The target is a blue (type 1) copper domain-containing protein from Actinomycetota, possibly just one domain of it. Its site consists mostly of loops and a short helix in the C-terminal part of the chain, along with some of the hydrophobic N-terminal stretch.

Target sequence: MRLRLTLVLAALLVSSCSDDDSLDAFVEVEPEIVIETEALDVDIDALEEAATDTEAVVDEPAPIEIPDDALDLSGMDQVALDIQDNAFTQRVVVVSAGTEITWTNQGRNEHNVRPAVEGAFEPISTLDLAEKGDSASLVFETPGDFPYFCSLHGTATNGQTGRVIVVP

The starting minibinder, with 71 residues and two helices: SEEERQAAIKMLKEIRAMLEKADRLARRKVAEYEENLPSPTNRRRFDMYMANFLIVKGDLKRVNDALAELQ

Computed backbone of the complex, before any changes:
Amino acid sequence: MRLRLTLVLAALLVSSCSDDDSLDAFVEVEPEIVIETEALDVDIDALEEAATDTEAVVDEPAPIEIPDDALDLSGMDQVALDIQDNAFTQRVVVVSAGTEITWTNQGRNEHNVRPAVEGAFEPISTLDLAEKGDSASLVFETPGDFPYFCSLHGTATNGQTGRVIVVP
Amino acid sequence: SEEERQAAIKMLKEIRAMLEKADRLARRKVAEYEENLPSPTNRRRFDMYMANFLIVKGDLKRVNDALAELQ
């Protein structure tokens, strides 16, 4: 019996670790993989400052005004939202605290979900929403106003943005 | 032959272990550069590591499919 093994070329991986367990492997149609470790010209450009952490202040004294076009999904245990190539389909939603919110990439592009206010919630990485059909979830336990965006296709205030309003 | 089949399984498992290391590295680099968008330099590095991640993911799928057929 003859087994046919077909291996597809793997890409060159670029690594900038100073440490070394350098991966010296290569990829080819044969069964071996090459992974070159290069010293990147790492961030030489200017490692200048200490990281700055800023916790978001969620409880502003001003009332949260719910837009007329917000989609009210409060009372549900789980909600499903869609990401298109240029928009979060359900842009503004209202959910109850503790609701599991799942975003699914329905487009062809990579996406992520990042808080518009730094530190307001744990972001969903592009690794989790890279391809059509990929999905990832968050649970918001604390009532508040949680604007978000895709950092590949927008900023905190413009472009591909969305908003989760969490009620008790 | 059974010996050839077992040798192929062993080789595929070694390749999988290397791909799993590459996957961990690519994920770490993507996360690193994702935190620093929207810098244009970081965006280019991010795009490169995302491409590497996707290629390694595809190769892992092919290796796992081959192992499933042999085992």
């Amino acid at each position: 019996m003859r087994l046919r093994l077909t291996l597809v070329l793997a890409a060159l991986l670029v690594s900038s670790c100073s440490d070394d367990d350098s991966l010296d492997a290569f990829v080819e149609v044969e069964p071996e993989i090459v992974i070159e470790t290069e010293a990147l010209d790492v961030d030489i450009d200017a490692l200048e400052e200490a990281a700055t952490d800023t916790e978001a202040v969620v409880d502003e004294p001003a009332p949260i005004e719910i837009p007329d076009d917000a989609l009210d999904l409060s009372g549900m245990d789980q909600v499903a939202l869609d990401i298109q190539d240029n928009a979060f389909t359900q842009r503004v939603v209202v959910v109850s605290a503790g609701t599991e919110i799942t975003w699914t990439n329905q487009g062809r592009n990579e996406h992520n979900v990042r808080p518009a206010v730094e530190g307001a919630f744990e972001p969903i990485s592009t690794l989790d929403l890279a391809e059509k059909g990929d999905s990832a979830s968050l649970v918001f336990e604390t009532p508040g106003d949680f604007p978000y965006f895709c950092s590949l296709h927008g900023t905190a205030t413009n472009g591909q943005t969305g908003r989760v309003i969490v009620v008790p | 032959s059974e010996e050839e089949r077992q040798a192929a399984i062993k080789m595929l498992k070694e390749i999988r272990a290397m791909l799993e290391k590459a996957d961990r590295l690519a994920r770490r680099k993507v996360a690193e550069y994702e935190e620093n968008l929207p810098s244009p330099t970081n965006r280019r590095r991010f795009d490169m590591y995302m491409a590497n991640f996707l290629i390694v993911k595809g190769d892992l799928k092919r290796v796992n499919d081959a192992l499933a057929e042999l085992q």

All structures and binding effects here are inferred by computation, not observed.

At the start, binder Arg27, Val30 and Phe53 gather around target Leu127, while binder Glu35 and Lys57 form salt bridges with target Arg114 and Glu131, respectively. Substitutions are always in the binder, and each mutant is built on the baseline, the best design so far.

The first mutant combines L25F in helix 1 with I55K in helix 2. Leu25 has no stable contact, and Ile55 grazes target Leu9, Ala10 and Ala11. Our model estimates that binding is essentially unchanged, so the baseline stays. Neither new side chain engages the target, and binder Leu70 leaves target Leu3, suggesting that this contact is dispensable.

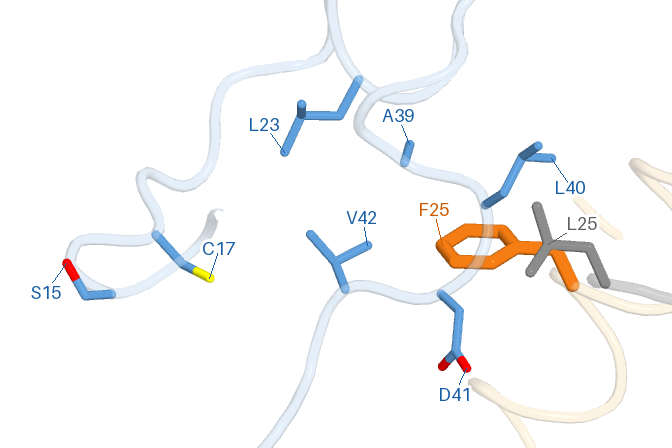
L25F near target Ser15, Cys17 and Leu23, with the old side chain gray, the new one orange and target residues blue. Dashes in these pictures mark polar contacts in a single prediction; the text counts only contacts that most of the models share.

Next come L19I, K21W and F53M. Of the old residues, only Phe53 has a steady partner, target Leu127. Adding these should make binding much weaker. The mutant cannot be placed reliably on the target, so there are no contacts to read. Flexible methionine may replace the broad aromatic ring poorly.

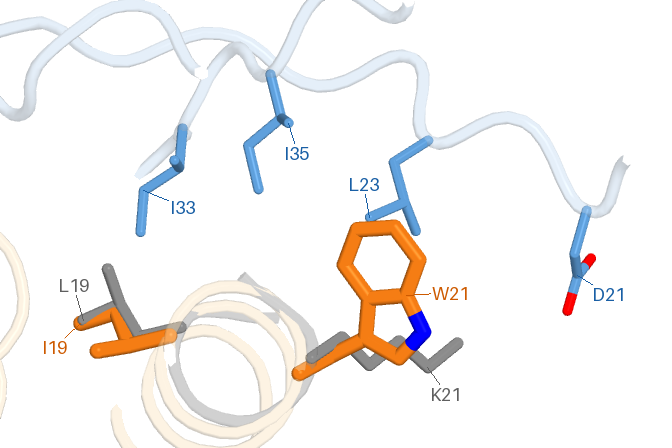
K21W and L19I, overlaid on the baseline pose, near target Asp21, Leu23, Ile33 and Ile35.

L25V, E34Q and L37F change the free Leu25, the Glu34 that hydrogen-bonds to target Asn112, Ser125 and Thr126, and the loop residue Leu37, which brushes target Ser151 and Leu152. This is likely a far poorer binder than the baseline. No dependable complex emerges. Glutamine keeps glutamate's shape but lacks its charge, which those hydrogen bonds may need.

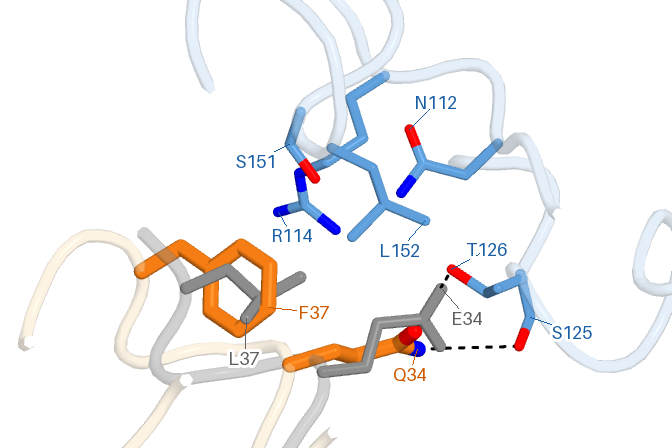
E34Q and L37F with target Asn112, Ser125, Thr126, Ser151 and Leu152.

I15M and V56Y replace Ile15, which skims target Leu7, and Val56, which has no partner. Predicted binding is flat, and neither is kept. Met15 rests against target Leu5 and Leu9, and Tyr56 just reaches target Ser15. Extra packing on the N-terminal stretch seems to buy little.

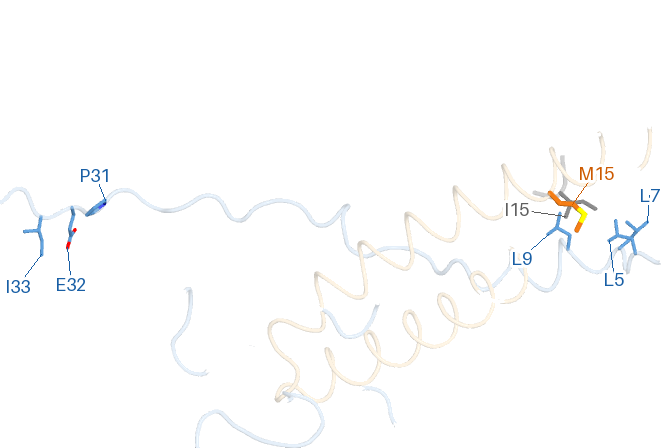
I15M with target Leu5, Leu7 and Leu9.

L25F returns alongside A31L, both at helix 1 positions without stable contacts. Our model estimates that the pair boosts binding, making it the new baseline. Phe25 finds no steady partner, but Leu31 joins the cluster around target Leu127. Burying that leucine more fully is a plausible reason, although A31L is not tested alone.

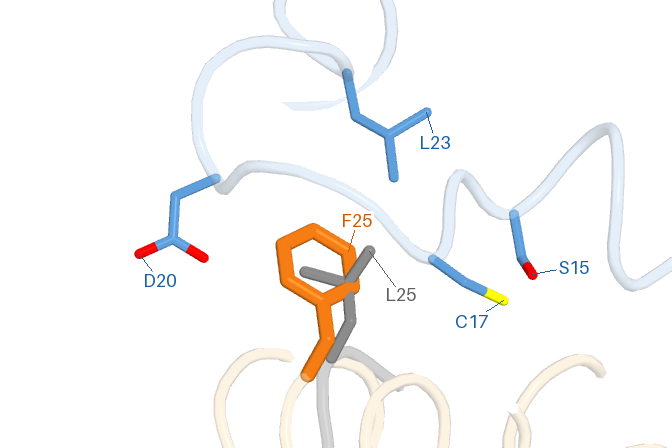
L25F near target Ser15, Cys17, Asp20 and Leu23.

F46H, A51R and N52M all lie in helix 2. Phe46 sits against target Thr126 and Leu152, Ala51 is free, and Asn52 grazes target Ser15. Together they are expected to tighten binding, and all are carried forward. His46 keeps only the Thr126 contact, while binder Arg43 now lies against Leu152 and hydrogen-bonds to its backbone. Perhaps the smaller ring makes room. Arg51 has no steady partner here, and Met52 only brushes target Val14.

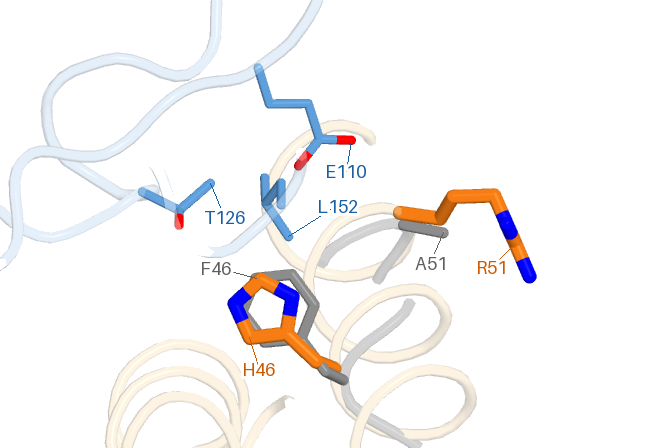
F46H and A51R with target Glu110, Thr126 and Leu152.

R27T and R62M remove two arginines, the first touching target Leu127 and the second unengaged. The result is likely a far poorer binder than the baseline. Thr27 still meets Leu127 and Met62 stays free, so local contacts explain little. The binder shifts, and its Lys29 loses a salt bridge to target Asp24. Shedding positive charge may be costly against so acidic a target.

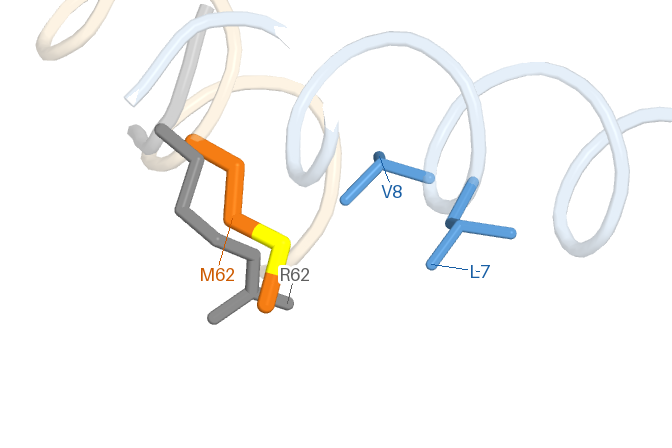
R62M near target Leu7 and Val8.

Now consider L19W, M50S and F53V. Leu19 skims target Ala11, Met50 lies across target Glu110 and Thr126, and Phe53 covers target Leu127. Predicted binding falls sharply, and no trustworthy pose is found. Shrinking two neighboring side chains could hollow out the interface, though the bulky tryptophan may also interfere.

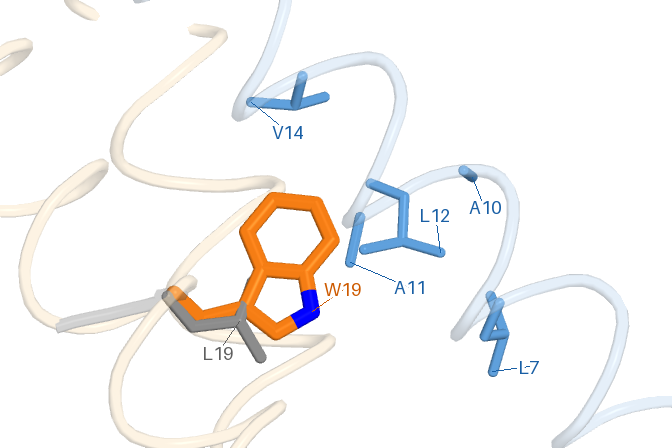
L19W, overlaid on the baseline pose, near target Leu7, Ala10, Ala11 and Leu12.

H46F restores the original ring and comes with D59N. His46 contacts target Thr126, while Asp59 grazes target Leu7. Our model estimates that the pair diminishes binding. Asn59 brushes target Ala10, and Phe46 regains target Leu152 as binder Arg43 loses its hold there. This supports the idea that phenylalanine and arginine compete for Leu152.

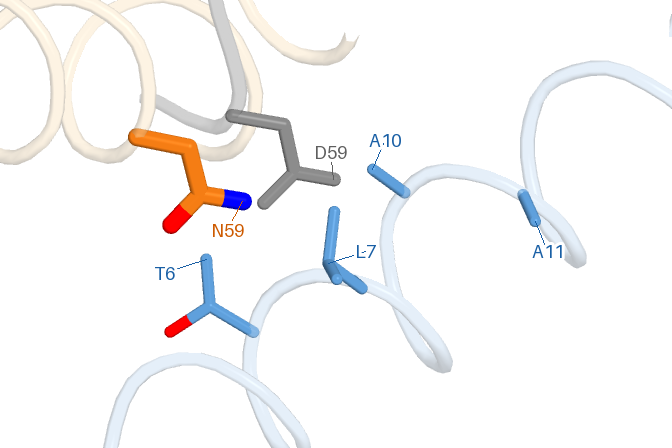
D59N near target Thr6, Leu7, Ala10 and Ala11.

I15L, K29G and R45Y alter Ile15, lightly touching target Val8, and Lys29 and Arg45, which form salt bridges with target Asp24 and Glu30. They are expected to make binding much weaker. Leu15 skims target Leu7, both bridges vanish, and binder Glu35 parts from target Arg114. Lost charge pairing is a likely cause, and glycine may also loosen helix 1.

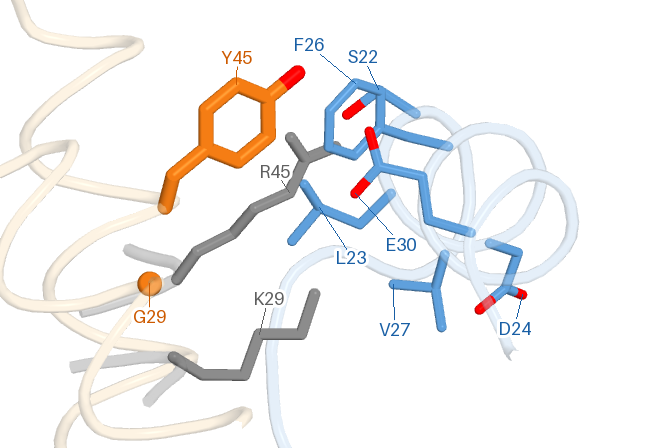
R45Y and K29G with target Asp24, Phe26, Val27 and Glu30.

K21T and A66L, at positions without steady contacts, accompany F53M, which replaces the ring on target Leu127. This mutant likely binds far more poorly than the baseline. Its placement is too uncertain to interpret. F53M has now fared badly with different companions, which casts suspicion on it without isolating it.

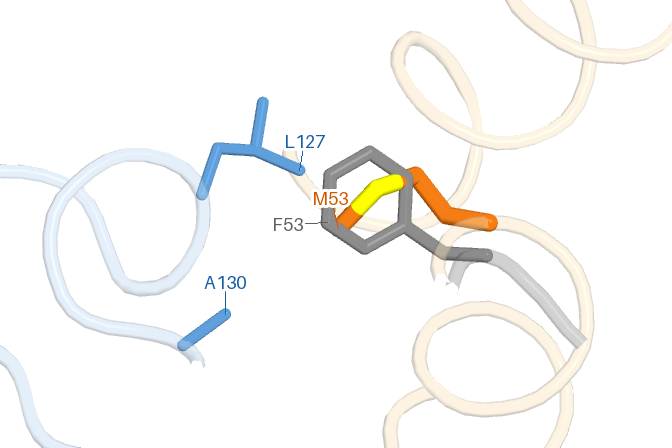
F53M with target Leu127 and Ala130.

A22T and L31Y enlarge Ala22, currently free, and Leu31, which rests on target Leu127. Predicted binding is down against the baseline. Yet Thr22 hydrogen-bonds to target Ser15, and Tyr31 reaches both target Ser125 and Leu127. The contacts do not explain the loss, though burying polar hydroxyl groups can cost more than it returns.

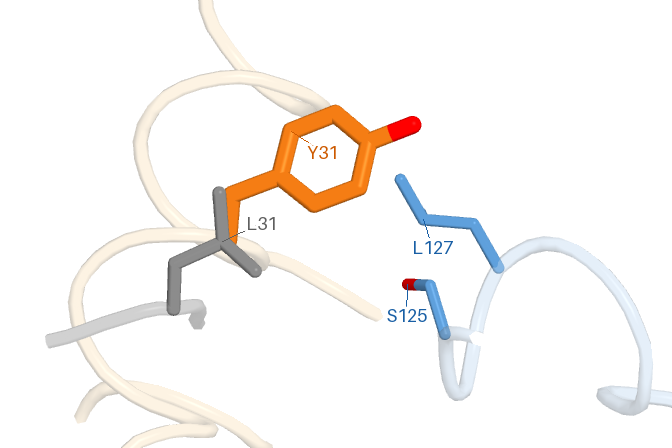
L31Y with target Ser125 and Leu127.

A7E, early in helix 1, and P38A, in the loop, change residues with no stable target contact. Our model estimates that they boost binding, and both enter the baseline. Neither new residue engages the target, but the binder shifts so that its Asp47 no longer sits close to target Glu110. Relief of that repulsion may be the benefit, perhaps through a more pliable loop.

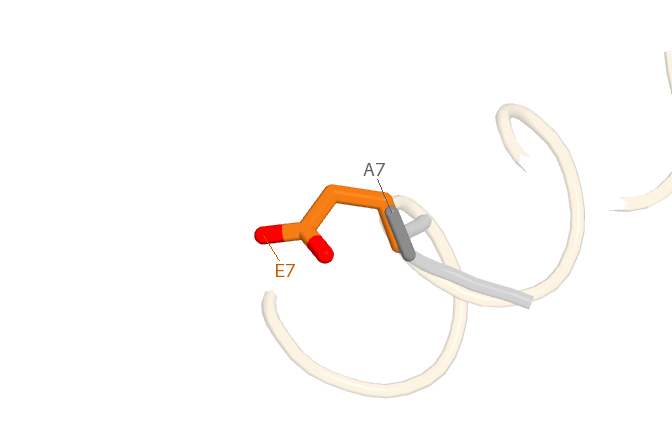
A7E, with no target residue near enough to draw.

M18F, F25I and F53I replace Met18 and Phe25, both unengaged in this baseline, and Phe53 on target Leu127. Adding them should weaken predicted binding greatly. Phe18 and Ile25 stay free, Ile53 scarcely reaches Leu127, and binder Arg51 loses the salt bridge it now makes with target Glu110. Hydrophobicity alone seems insufficient at position 53.

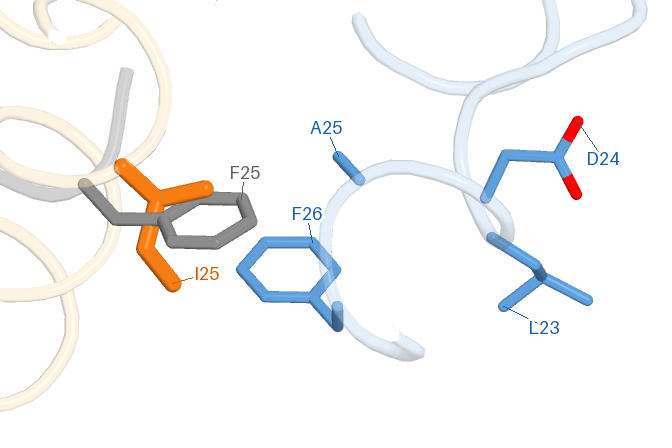
F25I near target Leu23, Asp24, Ala25 and Phe26.

E34S and M52I change Glu34, hydrogen-bonded to target Ser125 and Thr126, and the now unengaged Met52. This is likely a far poorer binder than the baseline, and no reliable arrangement is found. Serine is probably too short for those bonds and, like the earlier glutamine, carries no charge.

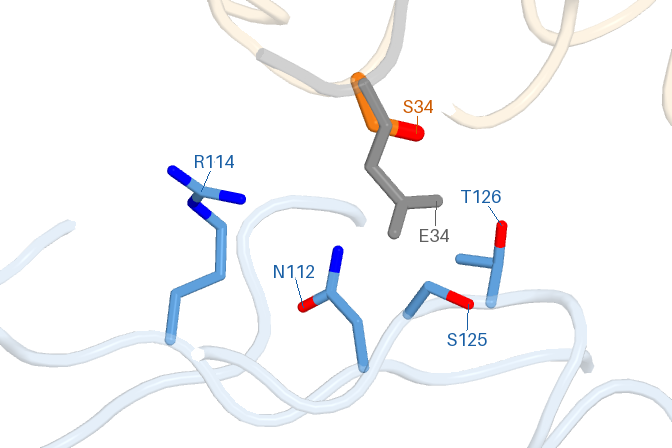
E34S with target Asn112, Arg114, Ser125 and Thr126.

L31V and F53L trim two side chains that press on target Leu127. Predicted binding is far below the baseline. Both replacements make only glancing contact with that leucine, and the salt bridges to target Arg114 and Glu110 disappear. A looser hydrophobic cluster may let the whole binder slip.

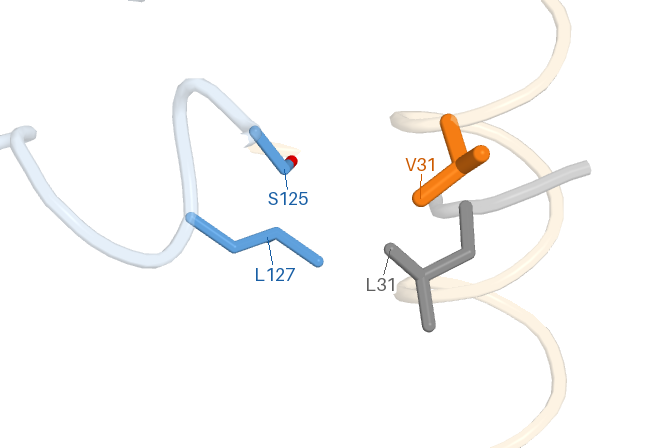
L31V with target Ser125 and Leu127.

The best design carries A7E, L25F, A31L, P38A, F46H, A51R and N52M. It is predicted to bind far better than the start, with a confidently modelled interface.

Final sequence: SEEERQEAIKMLKEIRAMLEKADRFARRKVLEYEENLASPTNRRRHDMYMRMFLIVKGDLKRVNDALAELQ

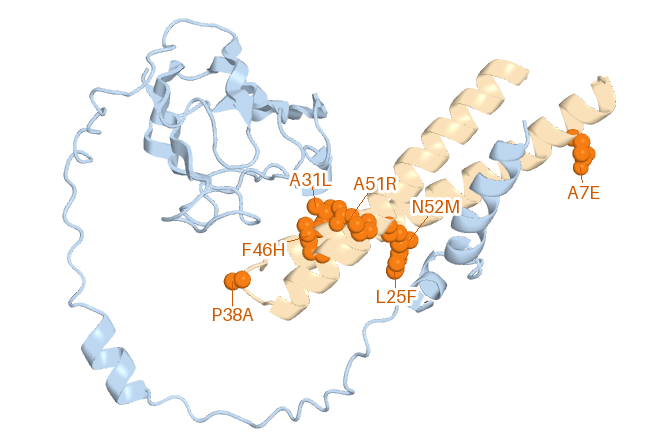
The final complex, with the target pale blue, the binder pale orange and side chains that differ from the start as orange spheres.

The predictions favor a binder that encloses target Leu127 with Arg27, Val30, a leucine at 31 and a phenylalanine at 53. Beside this cluster, they favor glutamate at 34 for hydrogen bonds to target Ser125 and Thr126, with the compact His46 and long Met50 also covering Thr126. Binder Leu37 and Arg43 hold target Leu152, and binder Leu54 rests on target Glu131. Complementary charges complete the interface: binder Glu35 with target Arg114, binder Arg51 with target Glu110, and binder Lys57 with target Glu131.

Because substitutions always come in groups, the rules for single positions remain inferences. With that caution, the predictions argue against replacing binder Phe53 or Glu34, shrinking Met50, putting valine or tyrosine at 31, restoring phenylalanine at 46, stripping away positive charge, or holding an acidic side chain near target Glu110.